# Mutations in a nanobody modelled against a glutathione S-transferase

The nanobody covered a mixed surface on glutathione S-transferase from Clytia hemisphaerica: a largely hydrophobic helical patch, bordered by loops and strands carrying charged side chains. All structures and effects described here are model predictions, untested by experiment.

Target sequence: MAPKYVHHYLDASARGDPIRIVFYAAGVEFEEKLYTFACMPKIKADEKTFPLGQVPALQIDGESYVQSHAILRYLGNEFNLYGMCNKQKLVIDEILYTLLDLEDQSFPTFFFTPKCQKDEKLKKLHDYAVRAYKMFEGILQKNNKGKEYFVGNKLSIADLHLVISLETLKLRLH

Starting nanobody: QVQLVESGGGLVQAGGSLRLSCAASGSSFFILGRGWYRQAPGKQRELVAAIILDRFLNYADSVKGRFTLSRDNAKNTVYLQMNSLKPEDTAVYYCNVFSGRSYWGQGTQVTVSS

Computed backbone of the complex, before any changes:
């Protein structure tokens, strides 16, 4: 019996949401619930669905789980998108948590930063992004001469998250 | 709005081949994935093949080695080449485009007789 998945997330993050891409890549259906920033009081009030008063949250057969990268690693294991050995999982996690650092800096810079501070924060974001993507390129080149996948010889959550995060960052810099 | 036009379905004997096409038109939004699902009567719709982020191919285990997904980005079209067809492949085949949500074609019937 397949689990029932309900993914709760912010509409501002929808196009770049890595959890959605993982479901699509696995061919696994899920119900999506989108929220605007105006919904935050309702989110904070519903402690059963949102234990931290935040999105994203994933319900699995009615039980809520939080922390986007914990959710990604869980789905990666469930859908065989999380490498084939412990060393590969280490490299996948390295990519995931570097992308988390980028998102933690990117989202506030684009949505919550006053105009007078925005140039400085964008420069810091750009400098870190350049360093992070240089590291990612090195990982790819080391793996099978940079052919298809960042880690191992099959698709993983690292590939999916990295590509969609790059596209999202490009969109936000406009 | 995304409009999906499917073609290529039909009746074929076991062991035969069909090629499905799906042309997408309309929207200028970012397409994250595209491919094919199928649904047999009384069963859940299942993934057959998808290309994700215009670079990662994924196939259901039941069709690996027999079905090939390809695309023509200039025509905004995806193709599903189905070889060595079995009666178990009988289903309605739906074109899918994923861009934050799934968009579905109307479906094309594929029937494989013994």
């Amino acid at each position: 019996m397949a689990p029932k998945y309900v993914h709760h997330y912010l509409d501002a993050s929808a196009r770049g949401d890595p959890i959605r891409i993982v479901f699509y890549a696995a061919g696994v259906e899920f119900e999506e619930k989108l929220y605007t920033f105006a919904c935050m009081p309702k989110i904070k009030a519903d402690e059963k669905t949102f234990p931290l008063g935040q999105v994203p949250a994933l319900q699995i057969d009615g039980e809520s789980y939080v922390q986007s990268h914990a959710i990604l690693r869980y789905l990666g294991n469930e859908f065989n998108l999380y490498g084939m050995c412990n060393k590969q999982k280490l490299v996948i996690d390295e990519i995931l948590y570097t992308l988390l650092d980028l998102e933690d800096q990117s989202f506030p810079t684009f949505f919550f930063t006053p105009k007078c501070q925005k140039d400085e924060k964008l420069k810091k974001l750009h400098d870190y992004a350049v360093r992070a993507y240089k590291m990612f390129e090195g990982i790819l080149q080391k793996n099978n001469k940079g052919k298809e996948y960042f880690v191992g010889n099959k698709l993983s959550i690292a590939d999916l998250h990295l590509v969609i995060s790059l596209e999202t960052l490009k969109l936000r810099l406009h | 709005q995304v409009q999906l036009v499917e073609s290529g379905g039909g009746l074929v004997q076991a062991g035969g081949s069909l090629r499905l096409s799906c042309a997408a038109s309309g929207s200028s939004f970012f397409i994250l994935g595209r491919g094919w699902y199928r649904q047999a009567p009384g069963k859940q719709r299942e993934l057959v093949a998808a290309i994700i982020l215009d670079r990662f191919l994924n196939y259901a285990d039941s069709v690996k080695g027999r079905f090939t997904l390809s695309r023509d980005n200039a025509k905004n079209t995806v193709y599903l080449q189905m070889n060595s067809l079995k009666p178990e492949d009988t289903a309605v085949y739906y074109c899918n485009v994923f861009s934050g949500r799934s968009y579905w074609g109307q479906g094309t019937q594929v029937t494989v007789s013994s």

Residues are numbered sequentially along each chain, not by an antibody scheme. Initially, the nanobody's CDR1 lay against target I21, I164 and E167, CDR2 reached from Y24 and A25 to L155 and V163, and CDR3 covered R20, I21 and Y24. Each step mutated the running best, beginning with this design, and was compared with it.

## 1. F56K

F56K, in CDR2, was predicted to impair binding. The phenylalanine had rested against target Y149, L155, D159 and V163, whereas the lysine variant could not be docked reliably. A flexible, charged side chain was probably a poor substitute in this mostly nonpolar site. The starting design was retained.

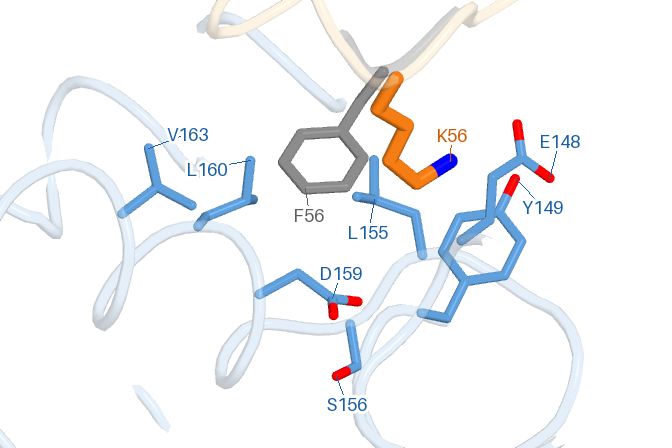
F56K overlaid on the earlier pose near target Y149, L155, D159 and V163, with the old side chain gray, the new one orange and target residues blue. Only one of the repeated predictions is pictured each time, with dashes for its possible hydrogen bonds; the text counts only contacts that most of the models share.

## 2. F30R+F98L+R101G+S102R

A large improvement in binding was predicted for F30R+F98L+R101G+S102R, which became the running best. In CDR1, R30 replaced packing against target E167 with a salt bridge. In CDR3, L98 kept target R20 and Y24 but lost I21, and position 101 remained peripheral. S102 had lacked a stable partner; R102 formed a salt bridge with target E29, hydrogen-bonded to the backbone of target F30 and packed against that residue and E32. Charge complementarity plausibly helped, but this step could not apportion the credit.

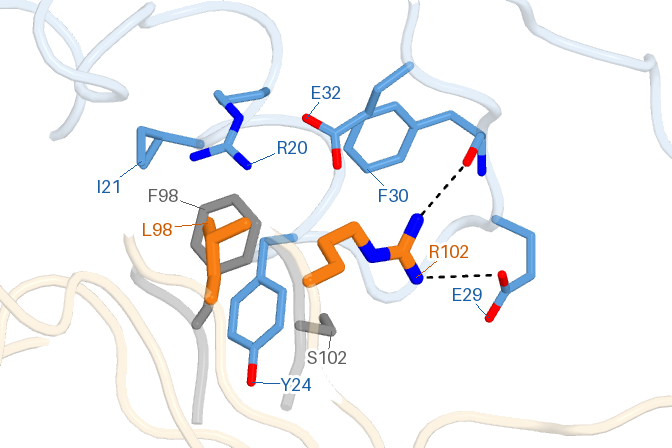
F98L and S102R with target R20, I21, Y24, E29, F30 and E32.

## 3. R55Y+F56I+N58Y+G100N

R55Y+F56I+N58Y+G100N impaired predicted binding and was discarded. In CDR2, Y55 packed against target V163, which the arginine had only grazed, but I56 kept just L155 among the phenylalanine's partners. Y58 lost the asparagine's hydrogen bond to the target A25 backbone, while position 100 in CDR3 stayed marginal. Either CDR2 loss could have contributed.

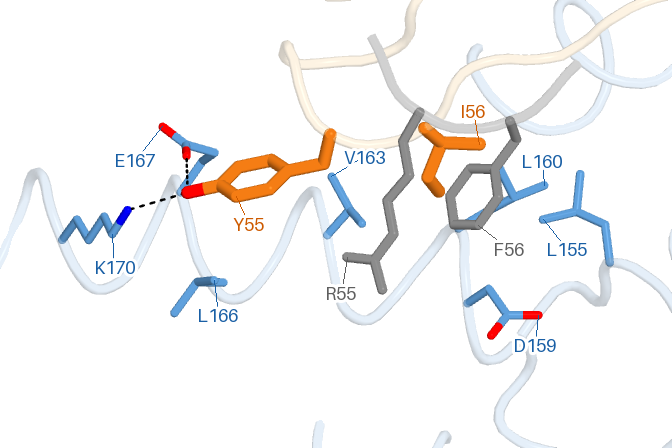
F56I and R55Y near target L155, D159, L160 and V163.

## 4. L32W+R55Y+F56L+L98D

With L32W+R55Y+F56L+L98D, binding was predicted to be severely impaired, and the running best stood. No dependable binding geometry emerged. The mutations enlarged a CDR1 residue lying on target I21, changed the peripheral R55, removed the ring at 56 and put a charge where leucine had met target R20 and Y24. Crowding, lost packing and a poorly solvated carboxylate were all possible causes.

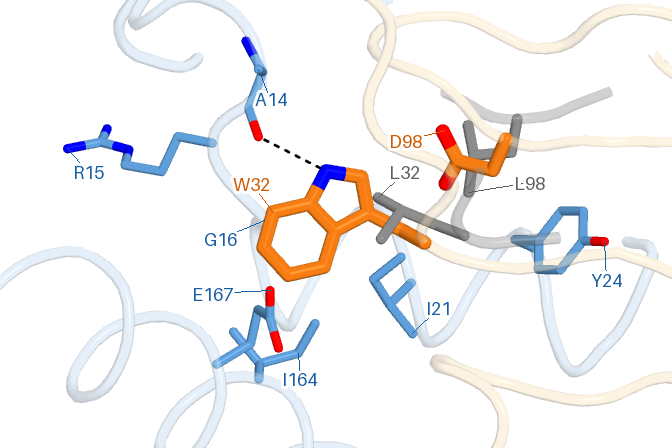
L32W and L98D near target I21, Y24 and I164.

## 5. F29Y+I52V+R55F+S99L

F29Y+I52V+R55F+S99L was predicted to impair binding greatly and was not kept. In CDR1, Y29 lost the phenylalanine's contact with target R15. In CDR2, the shorter V52 held target Y24 and A25 but no longer reached L160, and F55 found no lasting partner. In CDR3, L99 preserved the backbone hydrogen bond to target R20. Some packing was gained elsewhere, so the contacts did not fully explain the size of the decline.

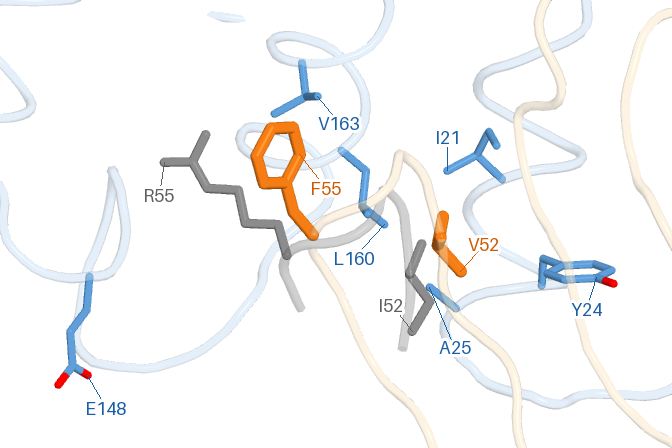
I52V and R55F near target Y24, A25, L160 and V163.

## 6. F29S

F29S left predicted binding essentially unchanged and was not carried forward. Serine gave up the packing that the CDR1 phenylalanine had made against target R15, which suggested that this contact contributed little.

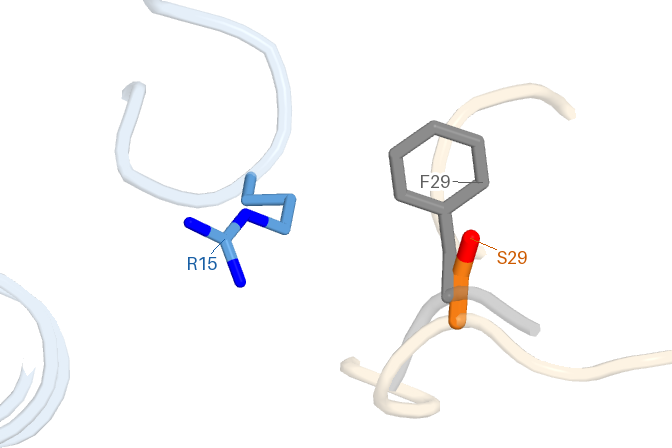
F29S beside target R15.

## 7. N58R

N58R was predicted to improve binding and joined the running best. Like the asparagine, this CDR2 arginine hydrogen-bonded to the target A25 backbone, but it also packed against L155. Nanobody L98 regained target I21 as well. Arginine's length probably let it donate the hydrogen bond while offering its aliphatic portion to a nonpolar neighbor.

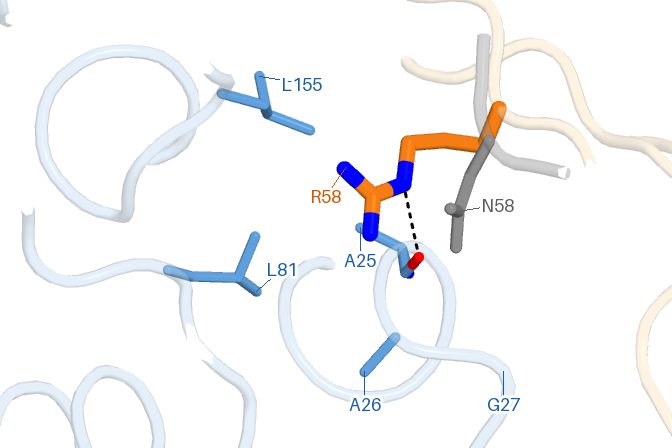
N58R near target A25, A26 and L155.

## 8. G33V

Predicted binding improved with G33V, and the mutation was kept. The CDR1 glycine had scarcely reached target Y24, whereas valine packed against it, as did framework Y37. Nanobody F29 gained contact with target S13, and L32 with D17. Filling space beside the tyrosine apparently outweighed the losses: the backbone hydrogen bond from nanobody R34 to Y24, and the packing of L47 on target G27 and F56 on D159.

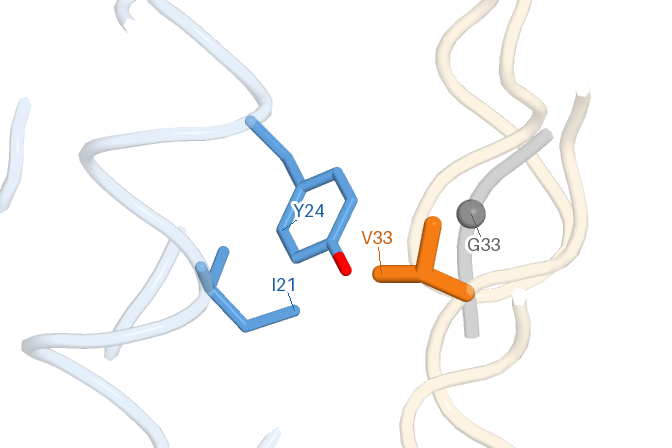
G33V with target I21 and Y24.

## 9. S99A

S99A made no appreciable difference to predicted binding, so serine stayed. Neither side chain at this CDR3 position engaged the target consistently, suggesting that the hydroxyl was dispensable. Other contacts were traded: nanobody G100 gained a backbone hydrogen bond to target R20, for example, while framework R45 lost a salt bridge with target E29.

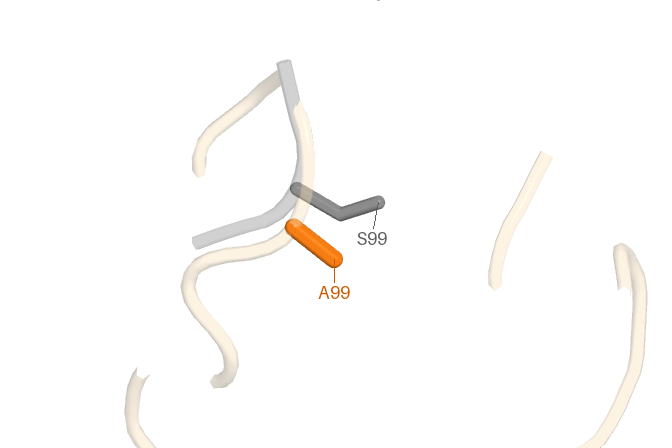
S99A, with no target residue close enough to be drawn.

## 10. L53Y

Binding was predicted to be about the same after L53Y, which was not adopted. The CDR2 leucine had packed against target I21, V163 and I164. Tyrosine kept V163 and exchanged the others for packing and a hydrogen bond with E167. The polar gain may have offset the hydrophobic loss.

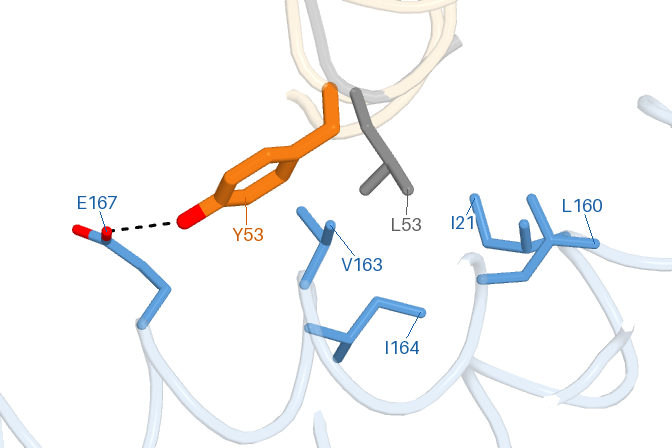
L53Y with target I21, V163, I164 and E167.

## 11. R102L

R102L was predicted to impair binding sharply, and arginine was retained. This CDR3 residue had formed a salt bridge with target E29 and hydrogen bonds to Y24 and the backbone at F30 and E32, besides packing against the last two. Leucine kept only the packing on target F30. The loss implied that this acidic edge needed a charged hydrogen-bond donor more than nonpolar bulk.

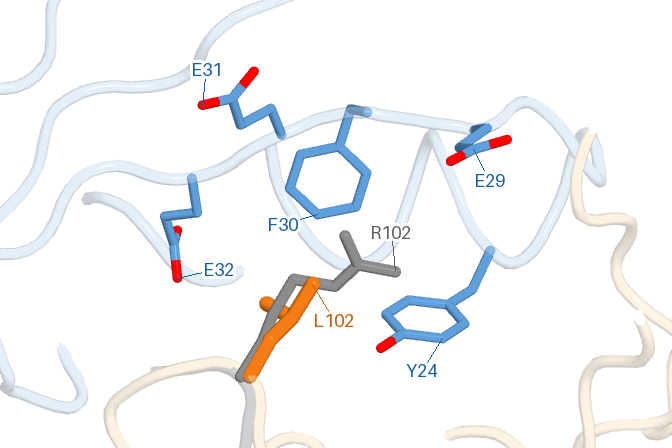
R102L with target Y24, E29, F30 and E32.

## 12. L98F

Restoring the original CDR3 residue through L98F greatly impaired predicted binding, so the running best was unchanged. Leucine had packed against target R20, I21 and Y24; phenylalanine lost I21, and the nanobody shifted. CDR1 residues F29 and L32 came away from target A12, S13 and D17. The rigid ring was probably too bulky for the interface as it now sat.

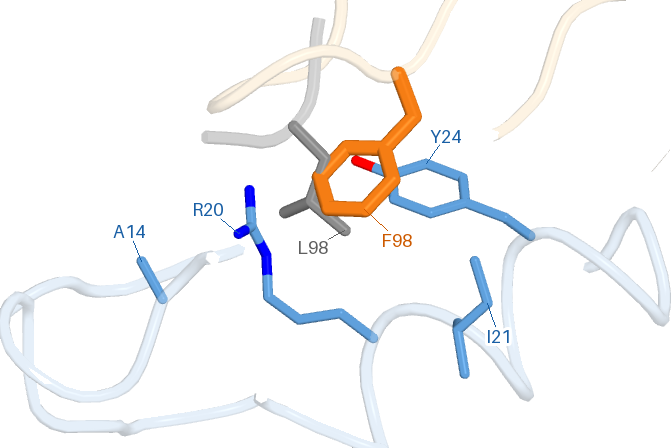
L98F with target R20, I21 and Y24.

## 13. R58T+L98F+G101R+R102S

A major impairment of binding was predicted for R58T+L98F+G101R+R102S, which was set aside. The variant had no credible placement on the target. It returned CDR3 to its starting sequence, removing the arginine at 102, and shortened the side chain at 58, which had been hydrogen-bonding to the backbone of target A25 and A26. The result agreed with steps 11 and 12, but did not isolate R58T or G101R.

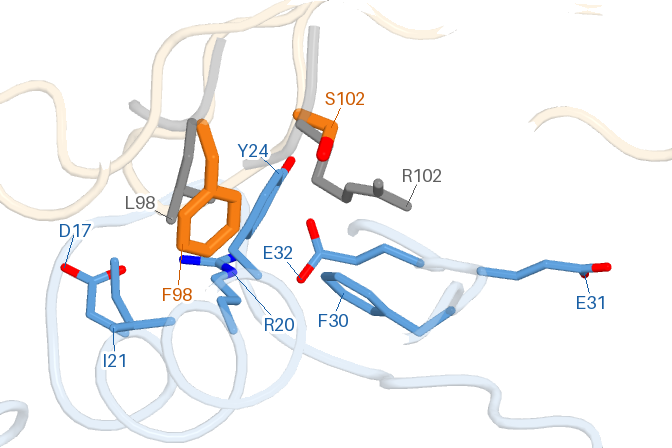
L98F and R102S overlaid on the earlier pose near target R20, I21, Y24, F30 and E32.

## 14. L32I

L32I neither improved nor impaired predicted binding noticeably, and leucine remained. The CDR1 isoleucine kept the contact with target D17 and added I21, while nanobody L98 lost I21. The similarly sized side chain seemed merely to redistribute the packing.

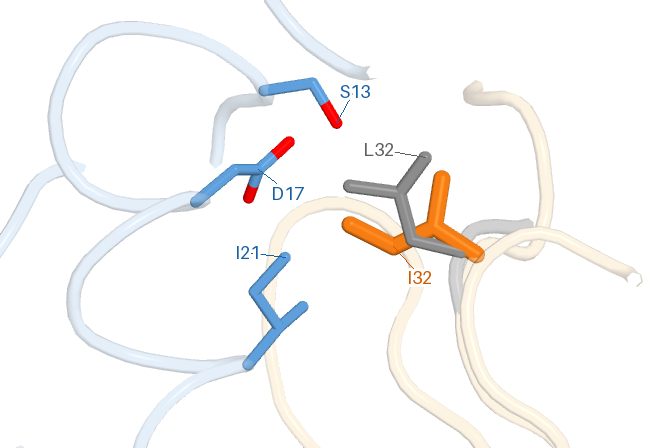
L32I with target S13, D17 and I21.

## 15. F29Y

F29Y, this time alone, was predicted to be roughly neutral for binding and was not incorporated. Both rings packed against target A12 and S13, and the added hydroxyl brought no new interaction to CDR1.

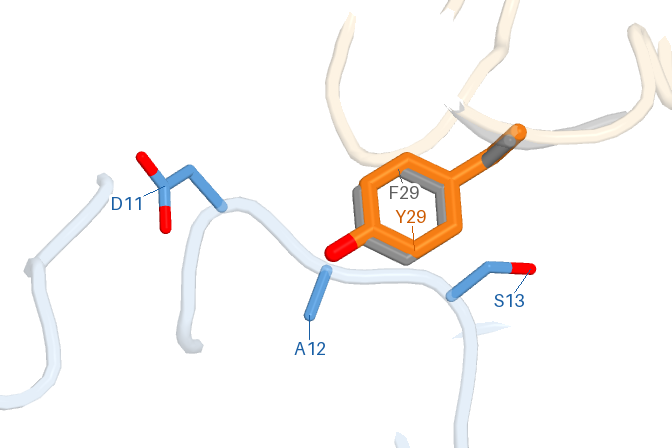
F29Y with target D11, A12 and S13.

## The final design and what the predictions favor

The best design overall was that of step 8, carrying F30R+G33V+N58R+F98L+R101G+S102R. Its interface was modelled with confidence, and its predicted binding was far better than that of the starting nanobody.

Final nanobody: QVQLVESGGGLVQAGGSLRLSCAASGSSFRILVRGWYRQAPGKQRELVAAIILDRFLRYADSVKGRFTLSRDNAKNTVYLQMNSLKPEDTAVYYCNVLSGGRYWGQGTQVTVSS

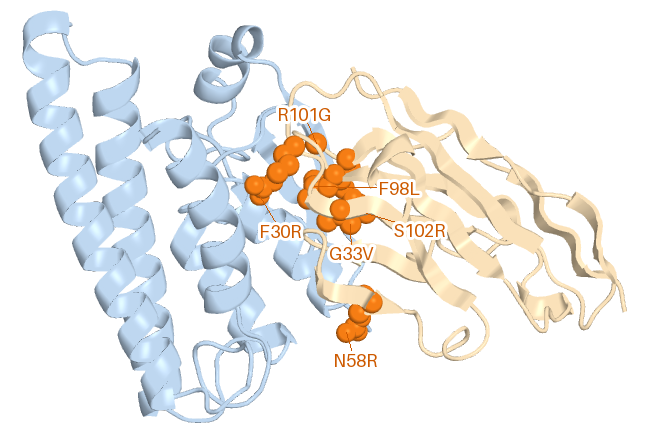
The whole final complex, with the target pale blue, the nanobody pale orange and side chains that differ from the start as orange spheres.

The predictions favored close, nonpolar packing around target I21 and Y24, supplied by nanobody V33, Y37, I52 and L98. Valine was preferable to glycine at 33, and leucine to phenylalanine at 98. They also favored keeping phenylalanine at 56, against target L155 and L160: every variant that replaced it fared worse, although only lysine was tried alone.

Around this core, the predictions favored arginines. The clearest case was nanobody R102, facing target E29 and the adjacent backbone, followed by R58 at the backbone of target A25 and A26. Nanobody R30 paired with target E167, but its contribution was never isolated. Nanobody positions 29, 32, 53 and 99 tolerated the single mutations tried without predicted benefit. The changes to avoid were lysine at 56, an aromatic ring at 98 and loss of the polar, positively charged side chain at 102.